Student: The target is the transcriptional activator HlyU from Ruegeria: MSLFSKLFGGGEKSELEPVSYRGFEIYPDLMPEGGKYRLLARIEKTIDGDRKAHTVIRADVFETRDQGESFSIAKAKQMIDEQGERIFD

The starting minibinder is: WNLRRMELVNIVMESMRDTYKELGMADKYEEFWEEAARKAKGHPQPSLIYYAYKLIAKKGFAKPFLKIILKKLPEKDREQFKREFEAFLAQ

Structure prediction before any mutation:
Amino acid sequence: MSLFSKLFGGGEKSELEPVSYRGFEIYPDLMPEGGKYRLLARIEKTIDGDRKAHTVIRADVFETRDQGESFSIAKAKQMIDEQGERIFD
Amino acid sequence: WNLRRMELVNIVMESMRDTYKELGMADKYEEFWEEAARKAKGHPQPSLIYYAYKLIAKKGFAKPFLKIILKKLPEKDREQFKREFEAFLAQ
């Protein structure tokens, strides 16, 4: 009913399993834009009992959801490789 | 997430892009999203759109954004969206 509940709620984002990588969890929560899909990934990890998160969003847009998810996951992995846990600083 | 949410997200994204374009700030649109993502940092499951709304209001772009998105929304959704967005701004 509330349009904003639909926009802000993440209730259906968990229908896709996250990709596990080096102890991080990657959620390729793409944003549709103009009939394409913008690169977006949420990276999470529990550190010292605290759940940390970092959101990656880039200018790249893709024609299909599958393509966008693949590139978003790859970008997240690259950032994890380069920064490790410093991604949450 | 369902088809209805995807339709709304697509319209929101297009409207924010067009807002920046109409304000002569098309070159700042990607920076806007990077700033919204930074504000969402450390929150386990916040919607990036929630922080984008807060940011567009903080920058003073709420009125041009609302004007644009009301034209893009299906007619059946316009009054509800306007009411909810104005309530969101009043928080």
């Amino acid at each position: 009913m509330s349009l904003f509940s639909k926009l802000f709620g993440g209730g259906e984002k968990s229908e896709l399993e996250p990709v596990s990588y080096r102890g991080f969890e990657i959620y390729p929560d793409l944003m549709p834009e103009g009939g394409k899909y913008r690169l977006l990934a949420r990276i999470e990890k529990t550190i010292d009992g605290d759940r940390k998160a970092h959101t990656v969003i880039r200018a790249d847009v893709f024609e299909t959801r599958d393509q966008g998810e693949s590139f978003s996951i790859a970008k997240a992995k690259q950032m994890i490789d380069e920064q490790g846990e410093r991604i949450f600083d | 997430w369902n088809l209805r949410r995807m339709e709304l997200v697509n319209i929101v994204m297009e409207s924010m892009r067009d807002t920046y374009k109409e304000l002569g700030m098309a070159d700042k649109y990607e920076e806007f999203w990077e700033e919204a993502a930074r504000k969402a940092k450390g929150h386990p499951q916040p919607s990036l759109i929630y922080y984008a709304y807060k940011l567009i209001a903080k920058k003073g772009f709420a009125k041009p954004f609302l004007k644009i998105i009301l034209k893009k929304l299906p007619e059946k959704d316009r009054e509800q969206f306007k009411r909810e967005f104005e309530a969101f701004l009043a928080q």

Tutor: Every structure and binding outcome here is computed, not measured.

Student: If the first candidate carries N10→G and Y53→L, what do you anticipate for binding?

Tutor: A predicted improvement. In binder helix 1, N10 rests on target P32 and hydrogen-bonds to the backbone of E33, G34 and G35. Glycine instead makes a backbone-to-backbone bond with target G34, perhaps letting the chains approach closely. In helix 3, leucine keeps the tyrosine's contact with target F8 but gives up F4 and L7. Neither replacement can be credited alone, and both enter the template, the best design so far.

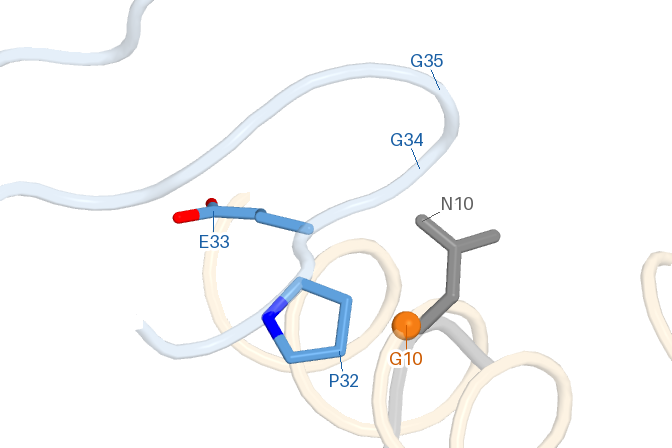
N10→G is shown beside target P32, E33, G34 and G35, with the old side chain gray, the new one orange and target residues blue. Each close-up shows one of several predicted models, with close polar atoms joined by dashes; a bond that most other predictions lack is treated as absent in the text.

Student: Do V9→Y and M13→F undermine what the template does well?

Tutor: Yes, severely, by prediction. In helix 1, V9 lies against target P32, and M13 against target M31, E33 and R38. Aromatic rings may be too bulky here, but the candidate cannot be placed reliably on the target, so that remains a guess. The template stands.

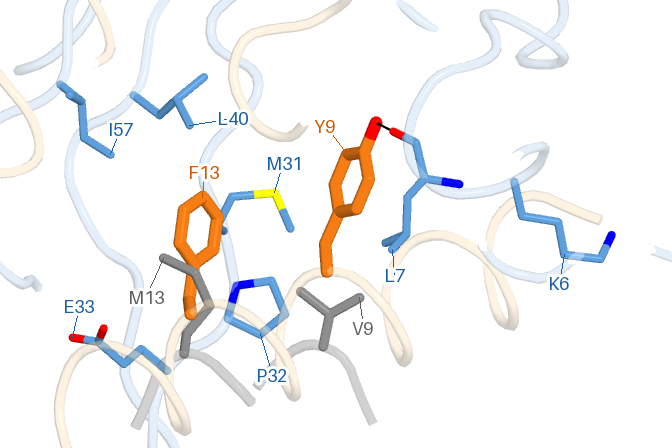
V9→Y and M13→F are shown with target residues including L7, M31, P32 and E33.

Student: Is the R17→Y candidate a stronger binder?

Tutor: No, it is predicted to be weaker. R17, in helix 1, forms a salt bridge with target E33 and a hydrogen bond to the backbone of A59. Tyrosine only grazes target E33 and R38. Losing the charge pair probably costs more than is gained by easing repulsion from target R38, and arginine stays.

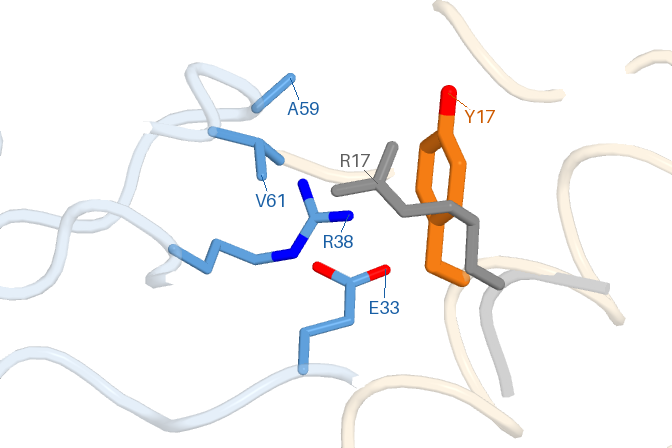
R17→Y is shown near target E33, R38, A59 and V61.

Student: Predict the consequence of E14→A for target engagement.

Tutor: Much stronger engagement is expected. E14, in helix 1, sits against target G34, whereas alanine hardly reaches G34 or E33. Binder E30 also gains a hydrogen bond to the backbone of target A59. Alanine favors helices, and removing a negative charge near target E33 may help too. This candidate becomes the template.

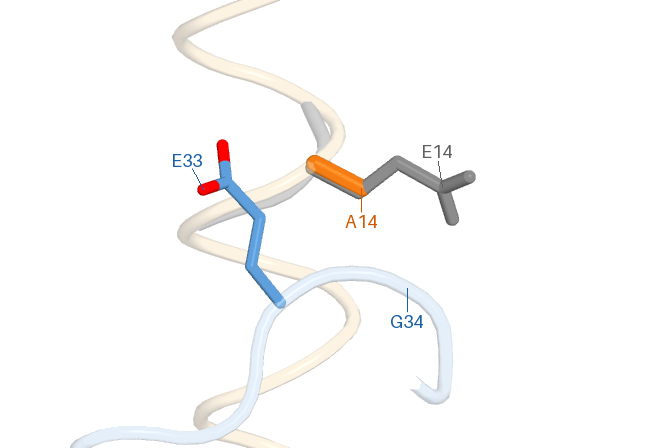
E14→A is shown beside target E33 and G34.

Student: Are R4→S and Q45→E bad news for binding?

Tutor: Yes, the prediction is worse. R4, in the binder's opening loop, leans on target K6 despite their like charges, and serine scarcely reaches it. Position 45, in helix 3, has no consistent target contact with either side chain. This pair alone cannot show which replacement is responsible, and neither is kept.

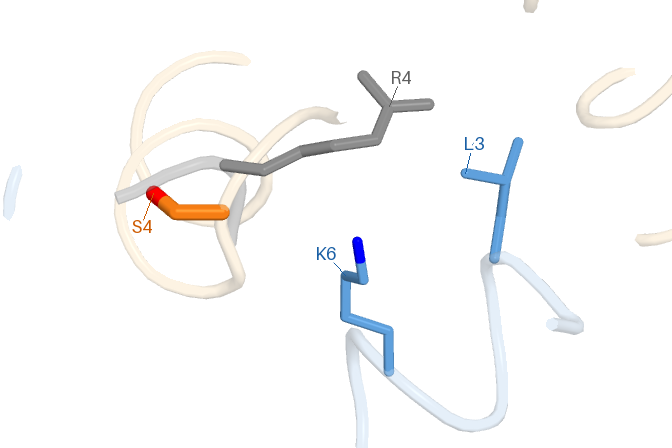
R4→S is shown near target L3 and K6.

Student: What is your best estimate: does E30→K strengthen, weaken or preserve binding?

Tutor: It weakens predicted binding greatly. In the template, E30 of helix 2 forms a salt bridge with target R58 and bonds to the backbone of A59. Lysine loses both and lies against target I57. Although target D60 is nearby, a positive charge seems poorly suited to a patch bearing R38 and R58. Glutamate stays.

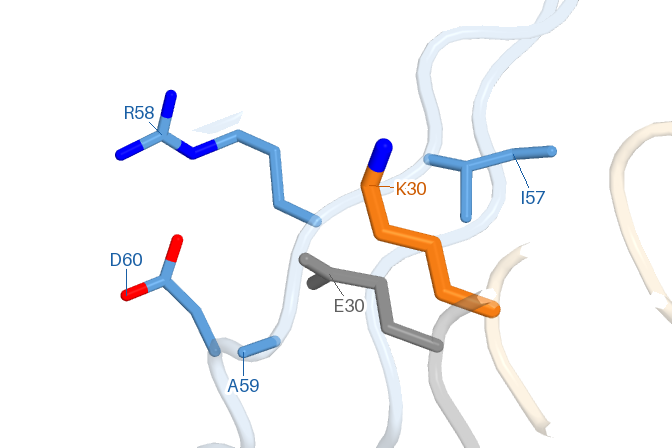
E30→K is shown with target I57, R58, A59 and D60.

Student: What would you anticipate from R4→S by itself?

Tutor: A decline in predicted binding. Serine again gives up most of the contact with target K6, and binder R5 loses its hydrogen bond to that residue's backbone. Binder L3 gains a backbone bond to target K6, apparently too little compensation. Arginine's long chain may supply useful packing, and its loss could account for the earlier result with Q45→E. The template keeps R4.

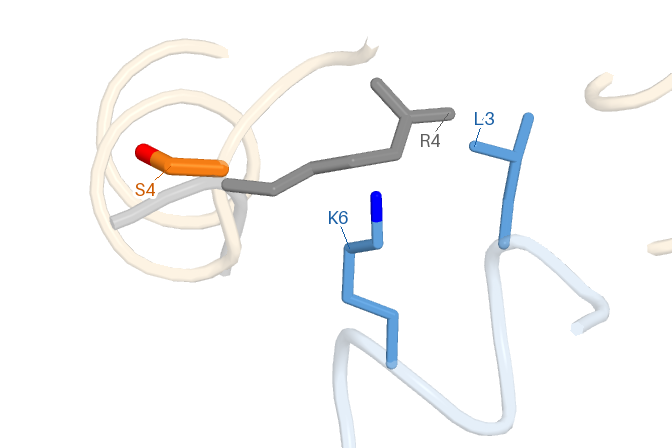
R4→S is shown alongside target L3 and K6.

Student: Does combining R4→L with F81→H undermine the template?

Tutor: Yes, modelled binding falls sharply. Leucine, like serine, only brushes target K6. In helix 5, F81 covers target L3 and F4, while histidine retains only L3. A smaller, more polar ring plausibly fits this hydrophobic helix less well, though the two effects are not separated. Both replacements are dropped.

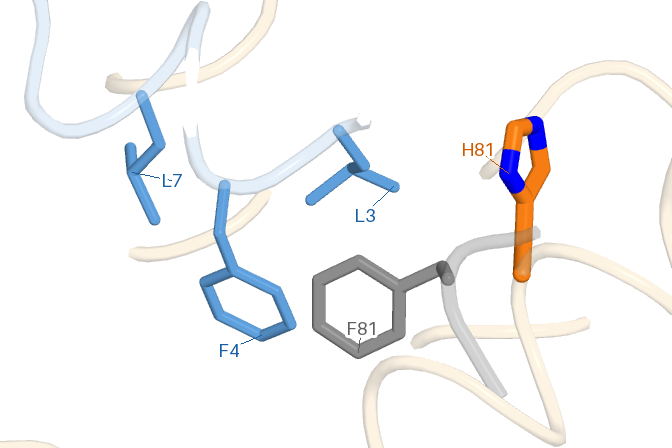
F81→H is shown with target L3, F4 and L7.

Student: Is the candidate with M13→H and A14→N a stronger binder?

Tutor: No, it is predicted to be far weaker. No dependable arrangement of the complex emerges, so there are no new contacts to compare. Histidine may lack methionine's flexible fit against target M31, E33 and R38, and asparagine suits a helix less well than alanine. Either could matter, and the template is unchanged.

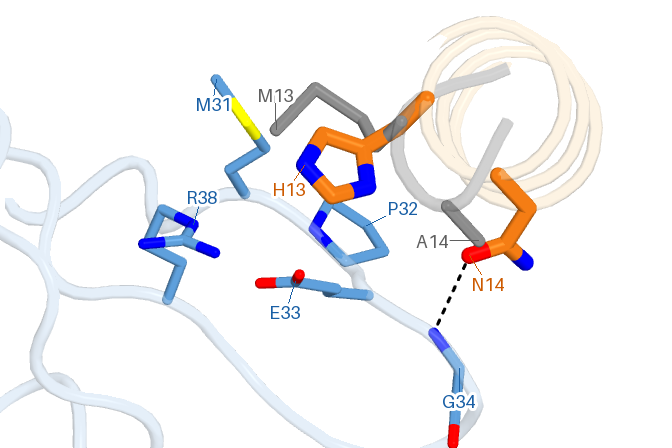
M13→H and A14→N are shown near target M31, P32, E33, G34 and R38.

Student: What do you predict for target engagement with R4→S and F85→I?

Tutor: Much weaker engagement is expected. Serine once more falls short of packing against target K6. In helix 5, isoleucine still meets target F4, as F85 does. Since R4→S alone gives a smaller decline, F85→I probably adds to the damage, perhaps because a branched side chain cannot reproduce the packing of two aromatic rings. Neither is carried forward.

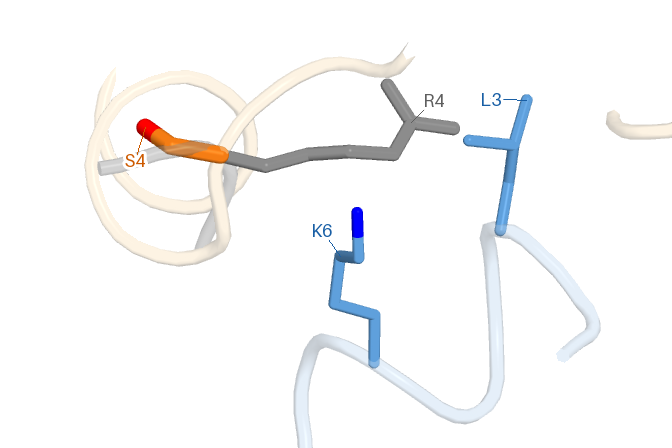
R4→S is shown next to target L3 and K6.

Student: Is A40→S bad news for binding?

Tutor: Yes, very bad news, according to the prediction. Position 40, in helix 2, makes no lasting contact with the target before or after. Binder R17 and Y29 lose hydrogen bonds to target A59 and R38, respectively, but the contacts do not explain so large a fall. A hydroxyl might disturb the binder's own packing. Alanine stays.

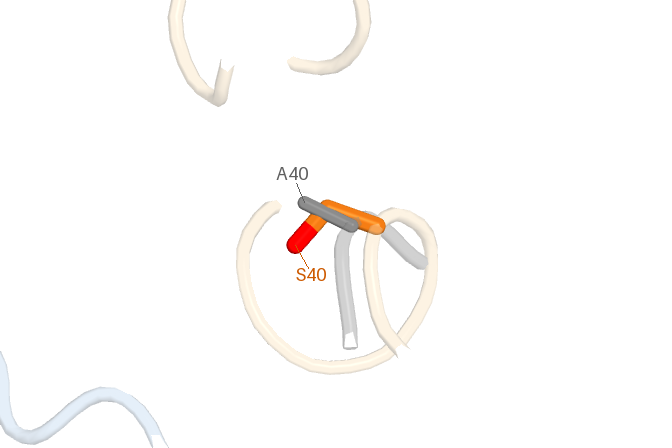
A40→S is shown with no target residue close enough to be drawn.

Student: By your estimate, do M6→E and W33→L strengthen, weaken or preserve binding?

Tutor: They strengthen it, by the computed estimate. In helix 1, M6 touches target P32. Glutamate keeps that contact and adds a hydrogen bond to target Y37 and a salt bridge with R65. In helix 2, leucine meets target R38 and I57, as tryptophan does. Elsewhere, binder E34 pairs with target R58, and binder Q45 bonds to the backbone of target D29. The new polar contacts are a plausible cause, but the replacements come together, and both join the template.

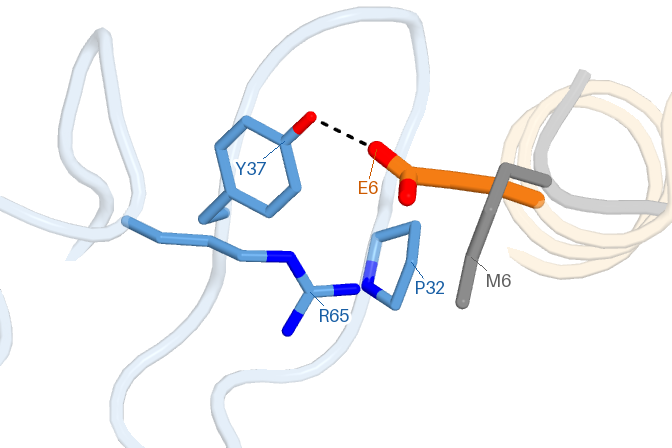
M6→E is shown with target P32, Y37 and R65.

Student: If the binder carries W1→S, what outcome do you anticipate?

Tutor: An improvement in modelled binding. At the tip of the opening loop, W1 has no settled contact with the target, and serine only skims target L3 and K6. Binder I49 loses its contact with target F8, so the contacts offer no clear explanation. Shedding a large hydrophobic group with no partner may help. The template takes S1.

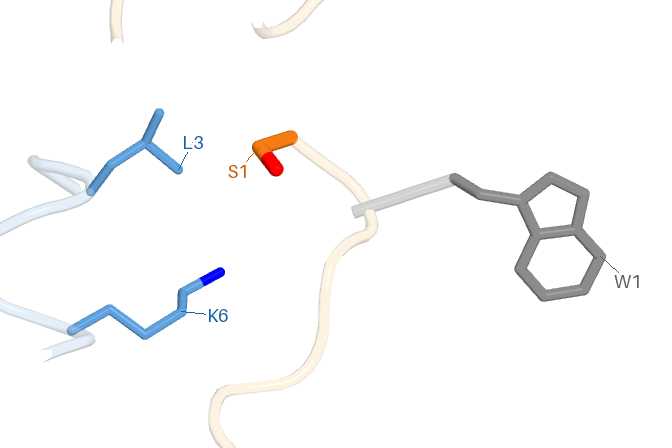
W1→S is shown near target L3 and K6, with the old binder laid onto the new pose.

Student: Does E84→Q undermine what the template already achieves?

Tutor: No, it keeps pace in the prediction. E84, in helix 5, hydrogen-bonds to target S2 and to the backbone of L3 and F4. Glutamine loses the S2 contact but preserves the backbone bonds, suggesting that hydrogen bonding at the start of this target helix matters more than charge. With no gain, the template keeps glutamate.

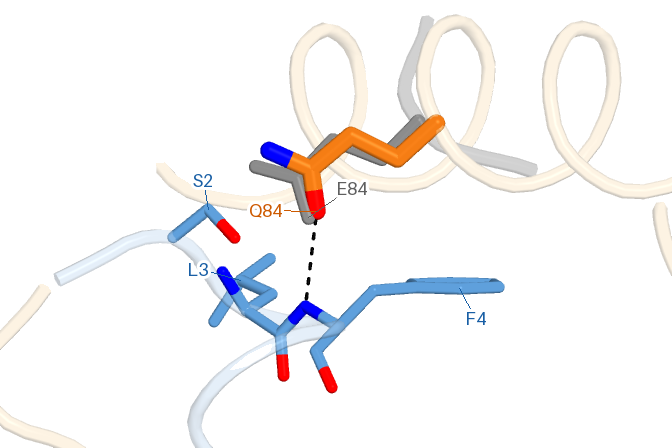
E84→Q is shown beside target S2, L3 and F4.

Student: Does Q80→H make a stronger binder?

Tutor: No, it is expected to bind about as well. Q80, also in helix 5, rests against target L3, which histidine hardly touches. That contact seems to contribute little, and the template remains as it is.

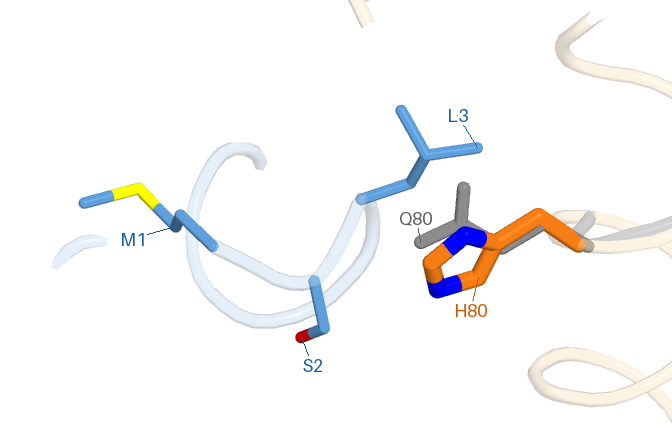
Q80→H is shown with target M1, S2 and L3.

Student: Predict what G10→R does to target engagement.

Tutor: The prediction is weaker engagement. Arginine reaches target P32 and still bonds to the backbone of G34, but glycine's backbone-to-backbone link is gone. Binder E6, Y29 and E30 lose packing against target Y37, R38 and R58, respectively, although E30 gains a salt bridge with target R38. A long side chain may crowd this turn of the target and shift the binder. Glycine stays.

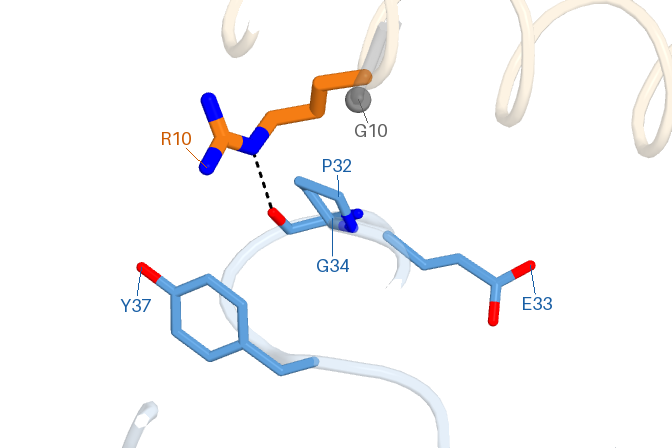
G10→R is shown near target P32, E33, G34 and Y37.

Student: Which candidate is best overall?

Tutor: The one carrying W1→S, M6→E, N10→G, E14→A, W33→L and Y53→L. It is predicted to bind far better than the starting design, with a confidently modelled interface. Its sequence is: SNLRREELVGIVMASMRDTYKELGMADKYEEFLEEAARKAKGHPQPSLIYYALKLIAKKGFAKPFLKIILKKLPEKDREQFKREFEAFLAQ

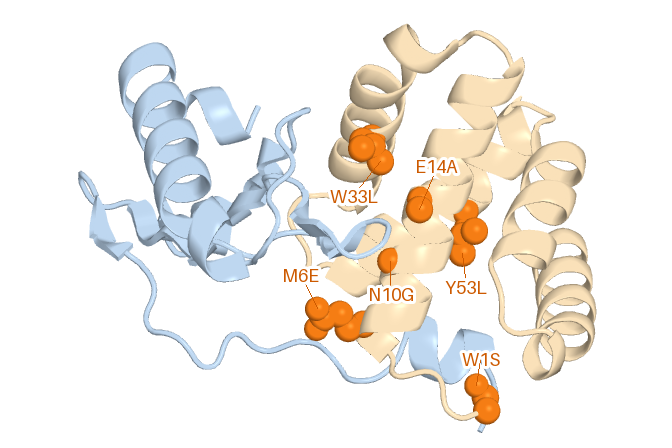
The whole final complex is shown with the target pale blue, the binder pale orange and side chains that differ from the start as orange spheres.

Student: What does this target want from a binder?

Tutor: The predictions favor hydrophobic cover for the target's L3, F4, L7 and F8, supplied by binder residues including L8, V12, Y50, L53, F81, F85 and F88. Beside that patch, binder position 84 can hydrogen-bond to the target backbone as either glutamate or glutamine, and arginine is preferred to serine at position 4.

Along target M31 to G34, they favor a close fit from helix 1, with V9 and M13 for packing and small residues at 10 and 14. Around it they favor complementary charges: binder E6 with target R65, binder R17 with target E33, and binder E30 and E34 near target R58.

They argue against arginine at binder position 10, tyrosine at 17, lysine at 30 and serine at 40, even though that last position has no regular target contact. Rings at 9 and 13 and the loss of phenylalanine at 81 or 85 also look unfavorable, with less certainty, because those replacements appear only in pairs.